Changing a minibinder against PilF, one residue at a time

Target, the Tfp pilus assembly protein PilF (possibly just one domain of it): MPKPGTEGSSVHRKLPKVKRVQTDDERVDEDLKVAKFYMRDDNLPGAYLRAQDAVKTQPDYSAAHYALAEIAQKMKKKDEAIAEFQTYLKLDPDGERAKEAHKALDQLK

Starting design, a 74-residue minibinder: QNAAETKRYLREDIFRLARENPIDLGGLDEANFERQANEPPTPEELAIFRRIAEENDYPLLRDLVAQLERRVAQ

Computed backbone of the complex, before any changes:
Amino acid sequence: MPKPGTEGSSVHRKLPKVKRVQTDDERVDEDLKVAKFYMRDDNLPGAYLRAQDAVKTQPDYSAAHYALAEIAQKMKKKDEAIAEFQTYLKLDPDGERAKEAHKALDQLK
Amino acid sequence: QNAAETKRYLREDIFRLARENPIDLGGLDEANFERQANEPPTPEELAIFRRIAEENDYPLLRDLVAQLERRVAQ
Repeated sequence: MPKPGTEGSSVHRKLPKVKRVQTDDERVDEDLKVAKFYMRDDNLPGAYLRAQDAVKTQPDYSAAHYALAEIAQKMKKKDEAIAEFQTYLKLDPDGERAKEAHKALDQLK
Repeated sequence: QNAAETKRYLREDIFRLARENPIDLGGLDEANFERQANEPPTPEELAIFRRIAEENDYPLLRDLVAQLERRVAQ
């Protein structure tokens, strides 16, 4: 079967479920799950790598920024933690973690 | 206790980094560990991971391999 070209930036969203191309949503969900596993396992470098990828993949997803902020804080990366908590609050000022983010910012400053 | 799971995640992280960075995989490919994917790493597998970490200038990669080695020592 010929495939419609990729020229023109046209994206065919209803491809058959045969090929395993990970969507951005799936990648971020996996990153955050694995970051939680790494955090529980006291593997801060692994958690950090995964949270960084999640933020890079979906920079407007507030939960990814919160995860990175928490991990950065545990790693004593103060400036990065502050920036990521602030980004979380900008994206989701009434979010589930907003009170925790404000509290963390107060402790870090 | 989670050495097999850590091995799987580390392998995924290495391939991801190599797609985005100039990392020499040192003979690691996606098929090498498929038969043993759910098992803790063997000494041969650890040596491959260690070599990759030592031969590439990526401190996070070194840290990741060190974590796997710690889990195996348990």

The site was a mostly helical patch of PilF. Val34, Phe37, Tyr38, Pro45 and Leu49 offered greasy surface, with charged and polar residues such as Asp41, Asn43, Arg50 and Asp53 around them. The binder faced it with helices 1 and 4. All structures and outcomes here were computed, and none was checked at the bench. Each variant made one change to the working design, meaning the best one up to that point.

The first variant changed threonine 6 to serine in helix 1, where the threonine only grazed the target's Phe37 and Asp41. The prediction was that this may make the binder more potent than the starting design. Ser6 settled against Phe37, although the binder's Arg71 lost its packing on Asp41. Dropping a methyl group probably let the helix sit more comfortably in a tight spot. Ser6 was carried forward.

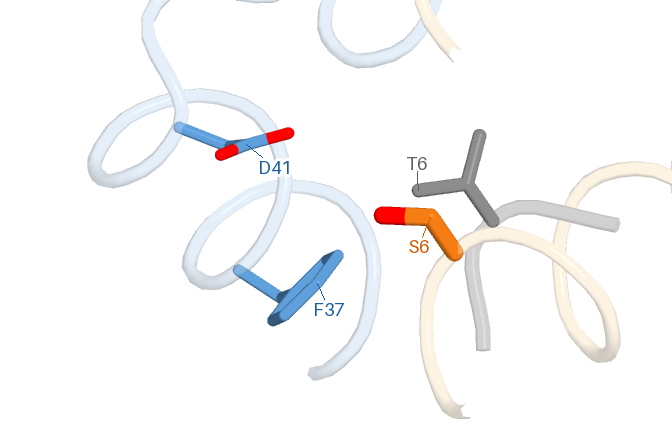
Threonine 6 to serine near the target's Phe37 and Asp41, with the old side chain gray, the new one orange and target residues blue. In every panel, a dashed line is a polar contact in that particular model; a bond that most other predictions lack is treated as absent in the text.

Next came arginine 71 to glutamine in helix 4, where the arginine formed a salt bridge with the target's Asp41. With this change in the working design, predicted binding was weakened. Gln71 hardly reached Asp41, and a separate bridge from the binder's Glu30 to the target's Lys19 also went. A shorter, neutral side chain presumably could not replace the charge pairing, and Arg71 stayed.

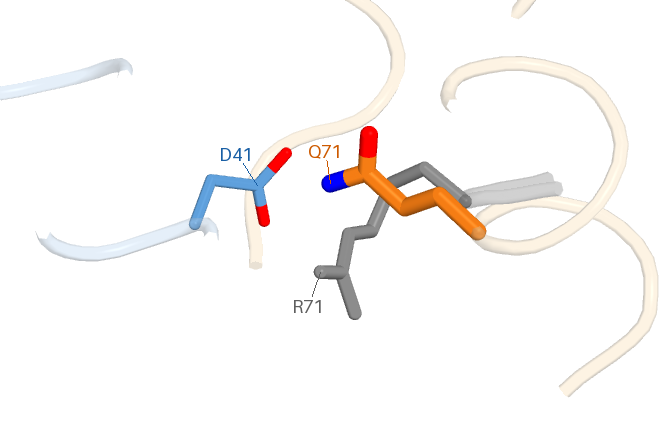
Arginine 71 to glutamine, with the target's Asp41.

Changing serine 6 to leucine returned to the position resting on the target's Phe37. In the calculations, it appeared to compromise binding severely, and no reliable complex emerged. Serine had beaten threonine, and threonine was tolerated where leucine was not, so the likely explanation was lack of room.

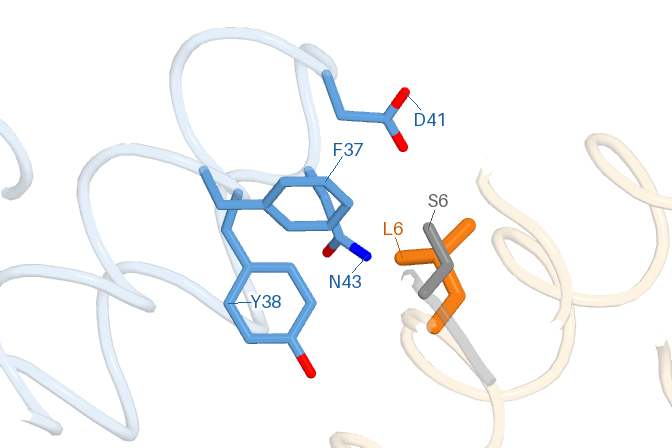
Serine 6 to leucine, with the target's Phe37, Tyr38, Asp41 and Asn43.

Tyrosine 9 to phenylalanine altered a helix 1 ring that lay against the target's Val34, Phe37 and Tyr38. My reading of the prediction was that it weakened binding. Phe9 touched the same three residues, so the contacts did not explain why losing the hydroxyl mattered. The tyrosine was kept.

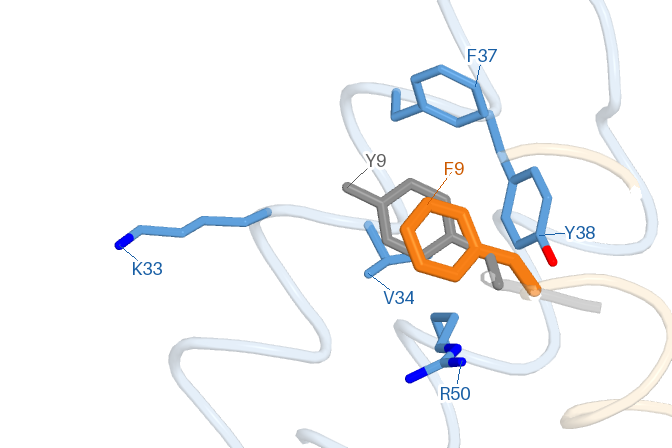
Tyrosine 9 to phenylalanine, with the target's Lys33, Val34, Phe37, Tyr38 and Arg50.

In helix 4, aspartate 63 to glycine removed a side chain that leaned on the target's Pro45. The modelling suggested this may leave the binder less potent than the working design. Gly63 scarcely met Pro45. The binder's Leu60 gained contact with Tyr48, and its Gln67 hydrogen-bonded to the backbone of Asp41, but these evidently did not compensate. Glycine both covers less surface and tends to loosen a helix.

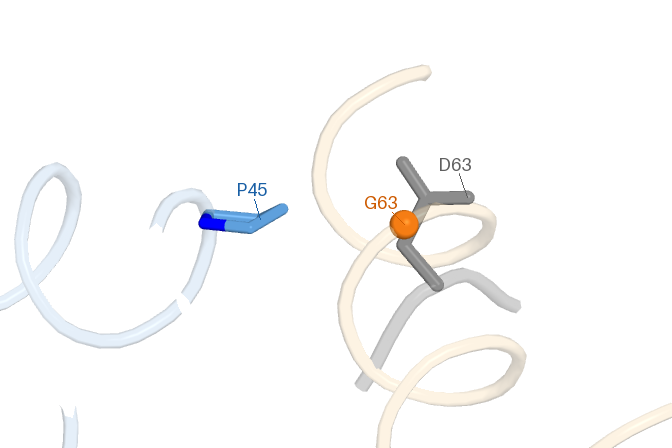
Aspartate 63 to glycine, with the target's Pro45.

One turn earlier, leucine 60 to alanine shortened a residue packed against the target's Pro45 and Leu49. Once it was introduced, computed binding fell. Ala60 only brushed Pro45 and no longer reached Leu49, while the binder's Gln67 picked up a hydrogen bond to the backbone of Asp42. A methyl group was probably too small to cover this hydrophobic patch, and Leu60 remained.

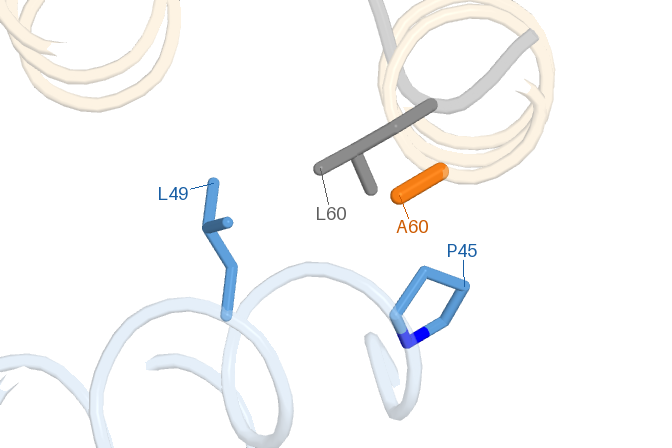
Leucine 60 to alanine, with the target's Pro45 and Leu49.

Glutamate 5 to tyrosine changed a residue near the start of helix 1 that lay on the target's Phe37. Going by the predictions, it hurt binding badly, leaving no trustworthy placement of the binder. There were thus no new contacts to inspect. Glutamate suits the first turn of a helix, and one possibility was that this helped shape the segment facing Phe37.

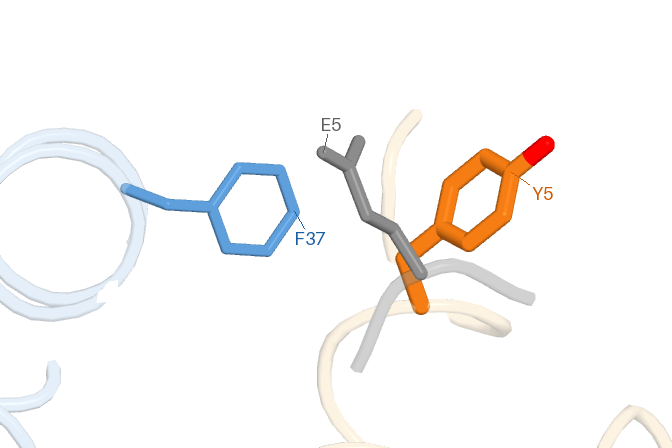
Glutamate 5 to tyrosine, with the target's Phe37.

Aspartate 13 to glycine involved a helix 1 residue with three partners on the target: a hydrogen bond to Tyr38, packing on Leu49 and a salt bridge with Arg50. I took the computed result to mean much weaker binding. The binder could not be docked with any confidence. Glycine could offer none of those side-chain interactions, which seemed the likeliest cause.

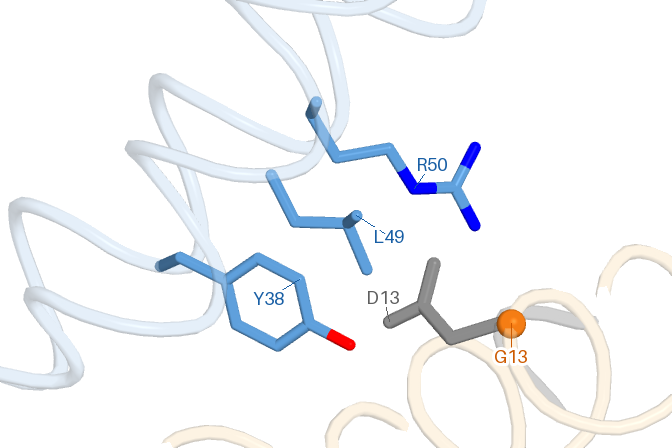
Aspartate 13 to glycine, laid onto the earlier design's pose, with the target's Tyr38, Leu49 and Arg50.

Glutamine 67 to threonine changed the helix 4 residue that rested on the target's Asn43. This was predicted to make the binder less potent. Thr67 still touched Asn43, but two salt bridges elsewhere disappeared, from binder Glu20 to target Lys56 and from binder Glu30 to target Lys19. The local contact gave no explanation, though a side chain branched so close to the backbone may have suited the helix less well.

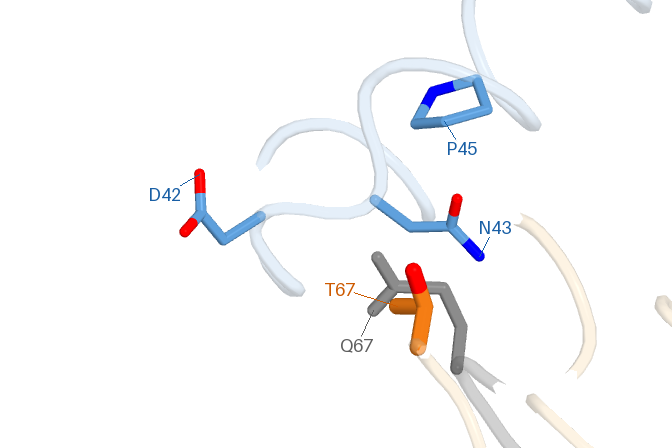
Glutamine 67 to threonine, with the target's Asp42, Asn43 and Pro45.

Aspartate 13 to threonine put a small polar residue at the position that engaged the target's Tyr38, Leu49 and Arg50. With it in place, modelled binding was greatly weakened, and again no convincing complex formed. Threonine can hydrogen-bond but has no charge to pair with Arg50. Together with the glycine result, this pointed to a need for the carboxylate itself.

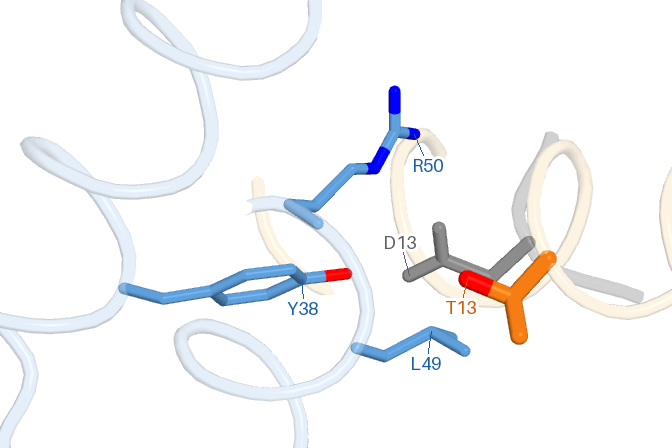
Aspartate 13 to threonine, laid onto the earlier design's pose, with the target's Tyr38, Leu49 and Arg50.

Leucine 10 to tyrosine enlarged a helix 1 residue that had only slight contact with the target's Tyr38. In the modelling, it appeared to damage binding heavily, with no dependable binding arrangement. Light contact need not mean spare room: the ring may have crowded either the target or the binder's own core. Leu10 was retained.

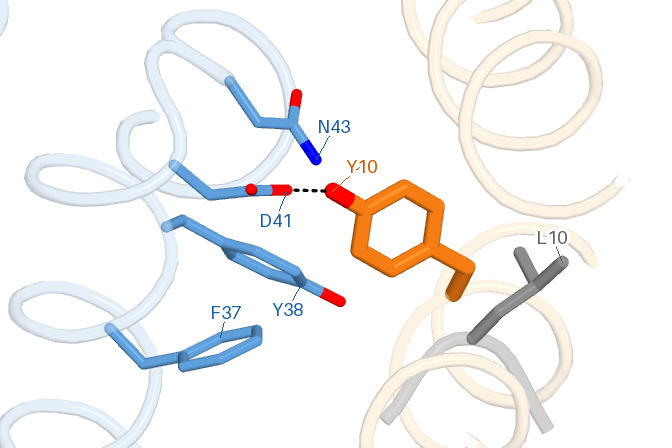
Leucine 10 to tyrosine, with the target's Phe37, Tyr38, Asp41 and Asn43.

Arginine 71 to tyrosine put an aromatic residue in place of the salt bridge to the target's Asp41. My reading was a large loss of predicted binding. Tyr71 did hydrogen-bond to Asp41 and pack against it, and the binder's Leu60 reached Tyr48, but the binder's Glu20 and Glu30 lost their bridges to Lys56 and Lys19. As with glutamine, a neutral partner seemed a poor substitute for a positive charge, and the ring's bulk may have added to the cost.

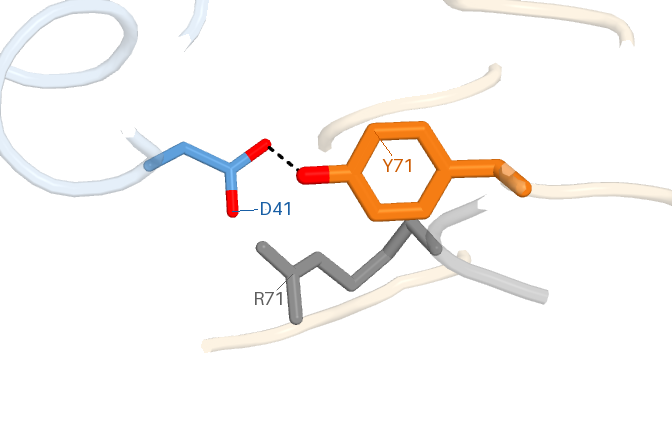
Arginine 71 to tyrosine, with the target's Asp41.

Proline 43 to glutamate fell in the binder's helix 3, where the proline had no steady contact with the target. The calculations indicated it may make the binder more potent than the working design. Glu43 made no steady contact either. However, the binder's Ser6 gained a hydrogen bond to Asp41, and its Tyr9 and Leu10 gained backbone hydrogen bonds with Tyr38.

The binder's Arg19 also moved clear of the like-charged Arg27 on the target. The Glu20 and Glu30 bridges were lost here too, so they were apparently dispensable. The effect was presumably indirect, perhaps a small adjustment of the fold that seated helix 1 better. Glu43 joined Ser6 in the working design.

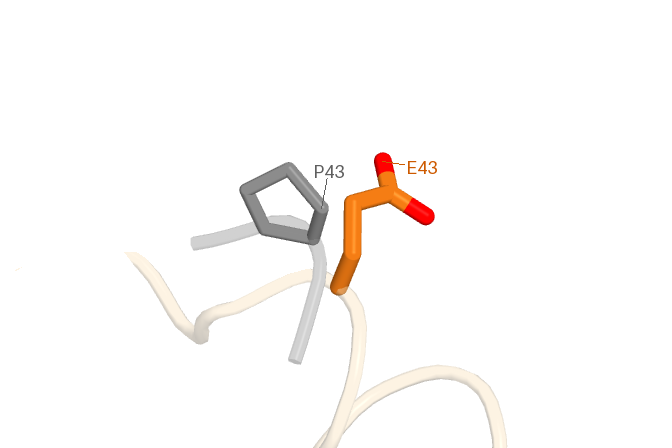
Proline 43 to glutamate, with the old binder laid onto the new pose and no target residue near enough to draw.

Arginine 71 to glutamate reversed the charge of a residue that now both salt-bridged to the target's Asp41 and hydrogen-bonded to its backbone. When it was introduced, predicted binding dropped sharply. Glu71 put one negative charge next to another, and the binder's Gln67 came off Asn43. Repulsion was the likely reason, consistent with all three replacements trailing arginine.

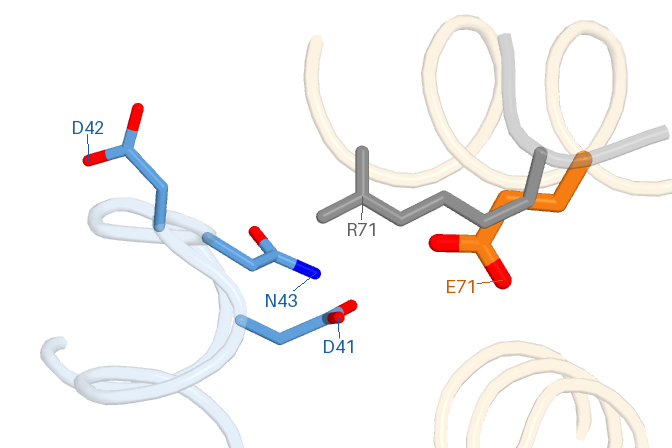
Arginine 71 to glutamate, with the target's Asp41, Asp42 and Asn43.

Glutamate 5 to proline revisited the helix 1 residue lying on the target's Phe37. By the calculations, it appeared to compromise binding drastically, and the binder found no credible position. Proline might have distorted the helix, but tyrosine had fared very poorly too. The shared explanation may have been the loss of glutamate's flexible, charged side chain.

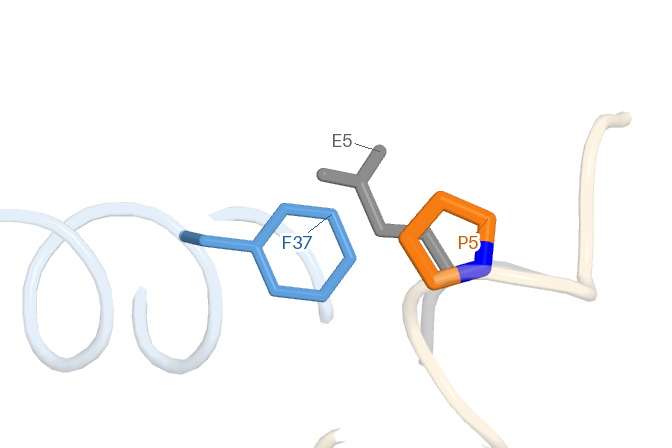
Glutamate 5 to proline, with the target's Phe37.

Asparagine 2 to tyrosine sat in the binder's N-terminal loop, where the asparagine by then only skimmed the target's Phe37. I read the prediction as weaker binding. Tyr2 did pack on Phe37, so the contacts did not account for the decline, and the asparagine stayed.

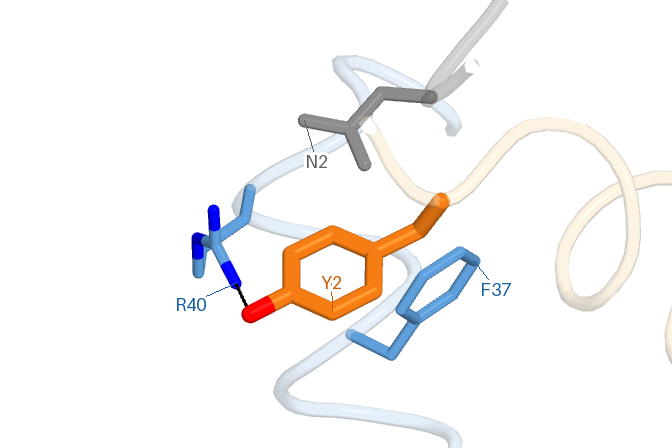
Asparagine 2 to tyrosine, with the target's Phe37 and Arg40.

Glutamate 12 to tryptophan replaced a helix 1 acid that sat close to the target's Glu30 and no longer showed the salt bridge to Arg50 it had at the start. The prediction was that this may render the binder far more potent. Trp12 made only glancing contact with Arg50, so new packing hardly explained the gain. Relief of repulsion from the target's Glu30 was plausible, though no other substitution separated that from an effect of the ring. Trp12 was carried forward.

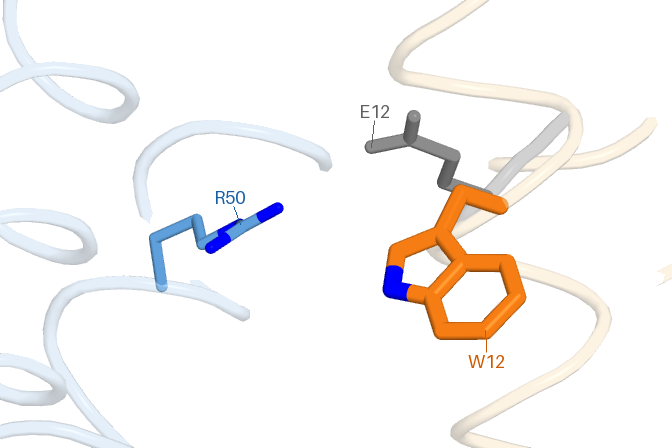
Glutamate 12 to tryptophan, with the target's Arg50.

Leucine 64 to tyrosine changed a helix 4 residue packed on the target's Pro45. With this in the working design, computed binding was much weaker, and no reliable complex was obtained. The longer, rigid ring probably did not fit where helix 4 lay close to the target, so Leu64 stayed.

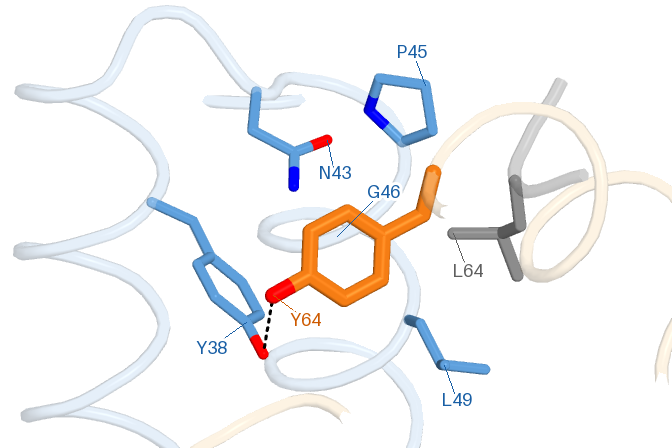
Leucine 64 to tyrosine, with the target's Tyr38, Asn43, Pro45, Gly46 and Leu49.

The best design overall combined threonine 6 to serine, glutamate 12 to tryptophan and proline 43 to glutamate. It was predicted to bind far better than the starting design, with a confidently modelled interface.

Final design: QNAAESKRYLRWDIFRLARENPIDLGGLDEANFERQANEPPTEEELAIFRRIAEENDYPLLRDLVAQLERRVAQ

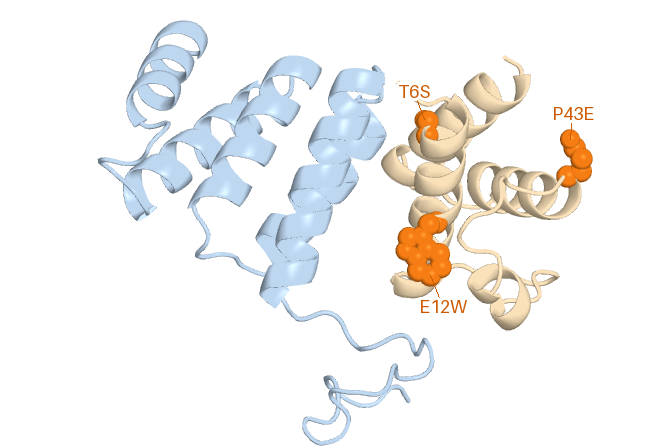
The whole final complex, with the target pale blue, the binder pale orange and the side chains that differ from the start as orange spheres.

On binder helix 1, the predictions favored Glu5 and a small Ser6 against the target's Phe37, with the serine also hydrogen-bonding to Asp41. They favored Tyr9 across Val34, Phe37 and Tyr38, Leu10 beside Tyr38, and the Asp13 carboxylate linking Tyr38 and Arg50. At binder position 12, near the target's Glu30, tryptophan was much preferred to an acid. Away from the interface, glutamate was preferred to proline at binder position 43.

On helix 4, they favored leucines at 60 and 64 over the hydrophobic patch around the target's Pro45, with Asp63 and Gln67 alongside and the positively charged Arg71 facing Asp41. The things to avoid were extra bulk at binder positions 6, 10 and 64, tyrosine at 2 or 5, proline at 5, trimming 60 or 63, and giving up the charge at 13 or 71.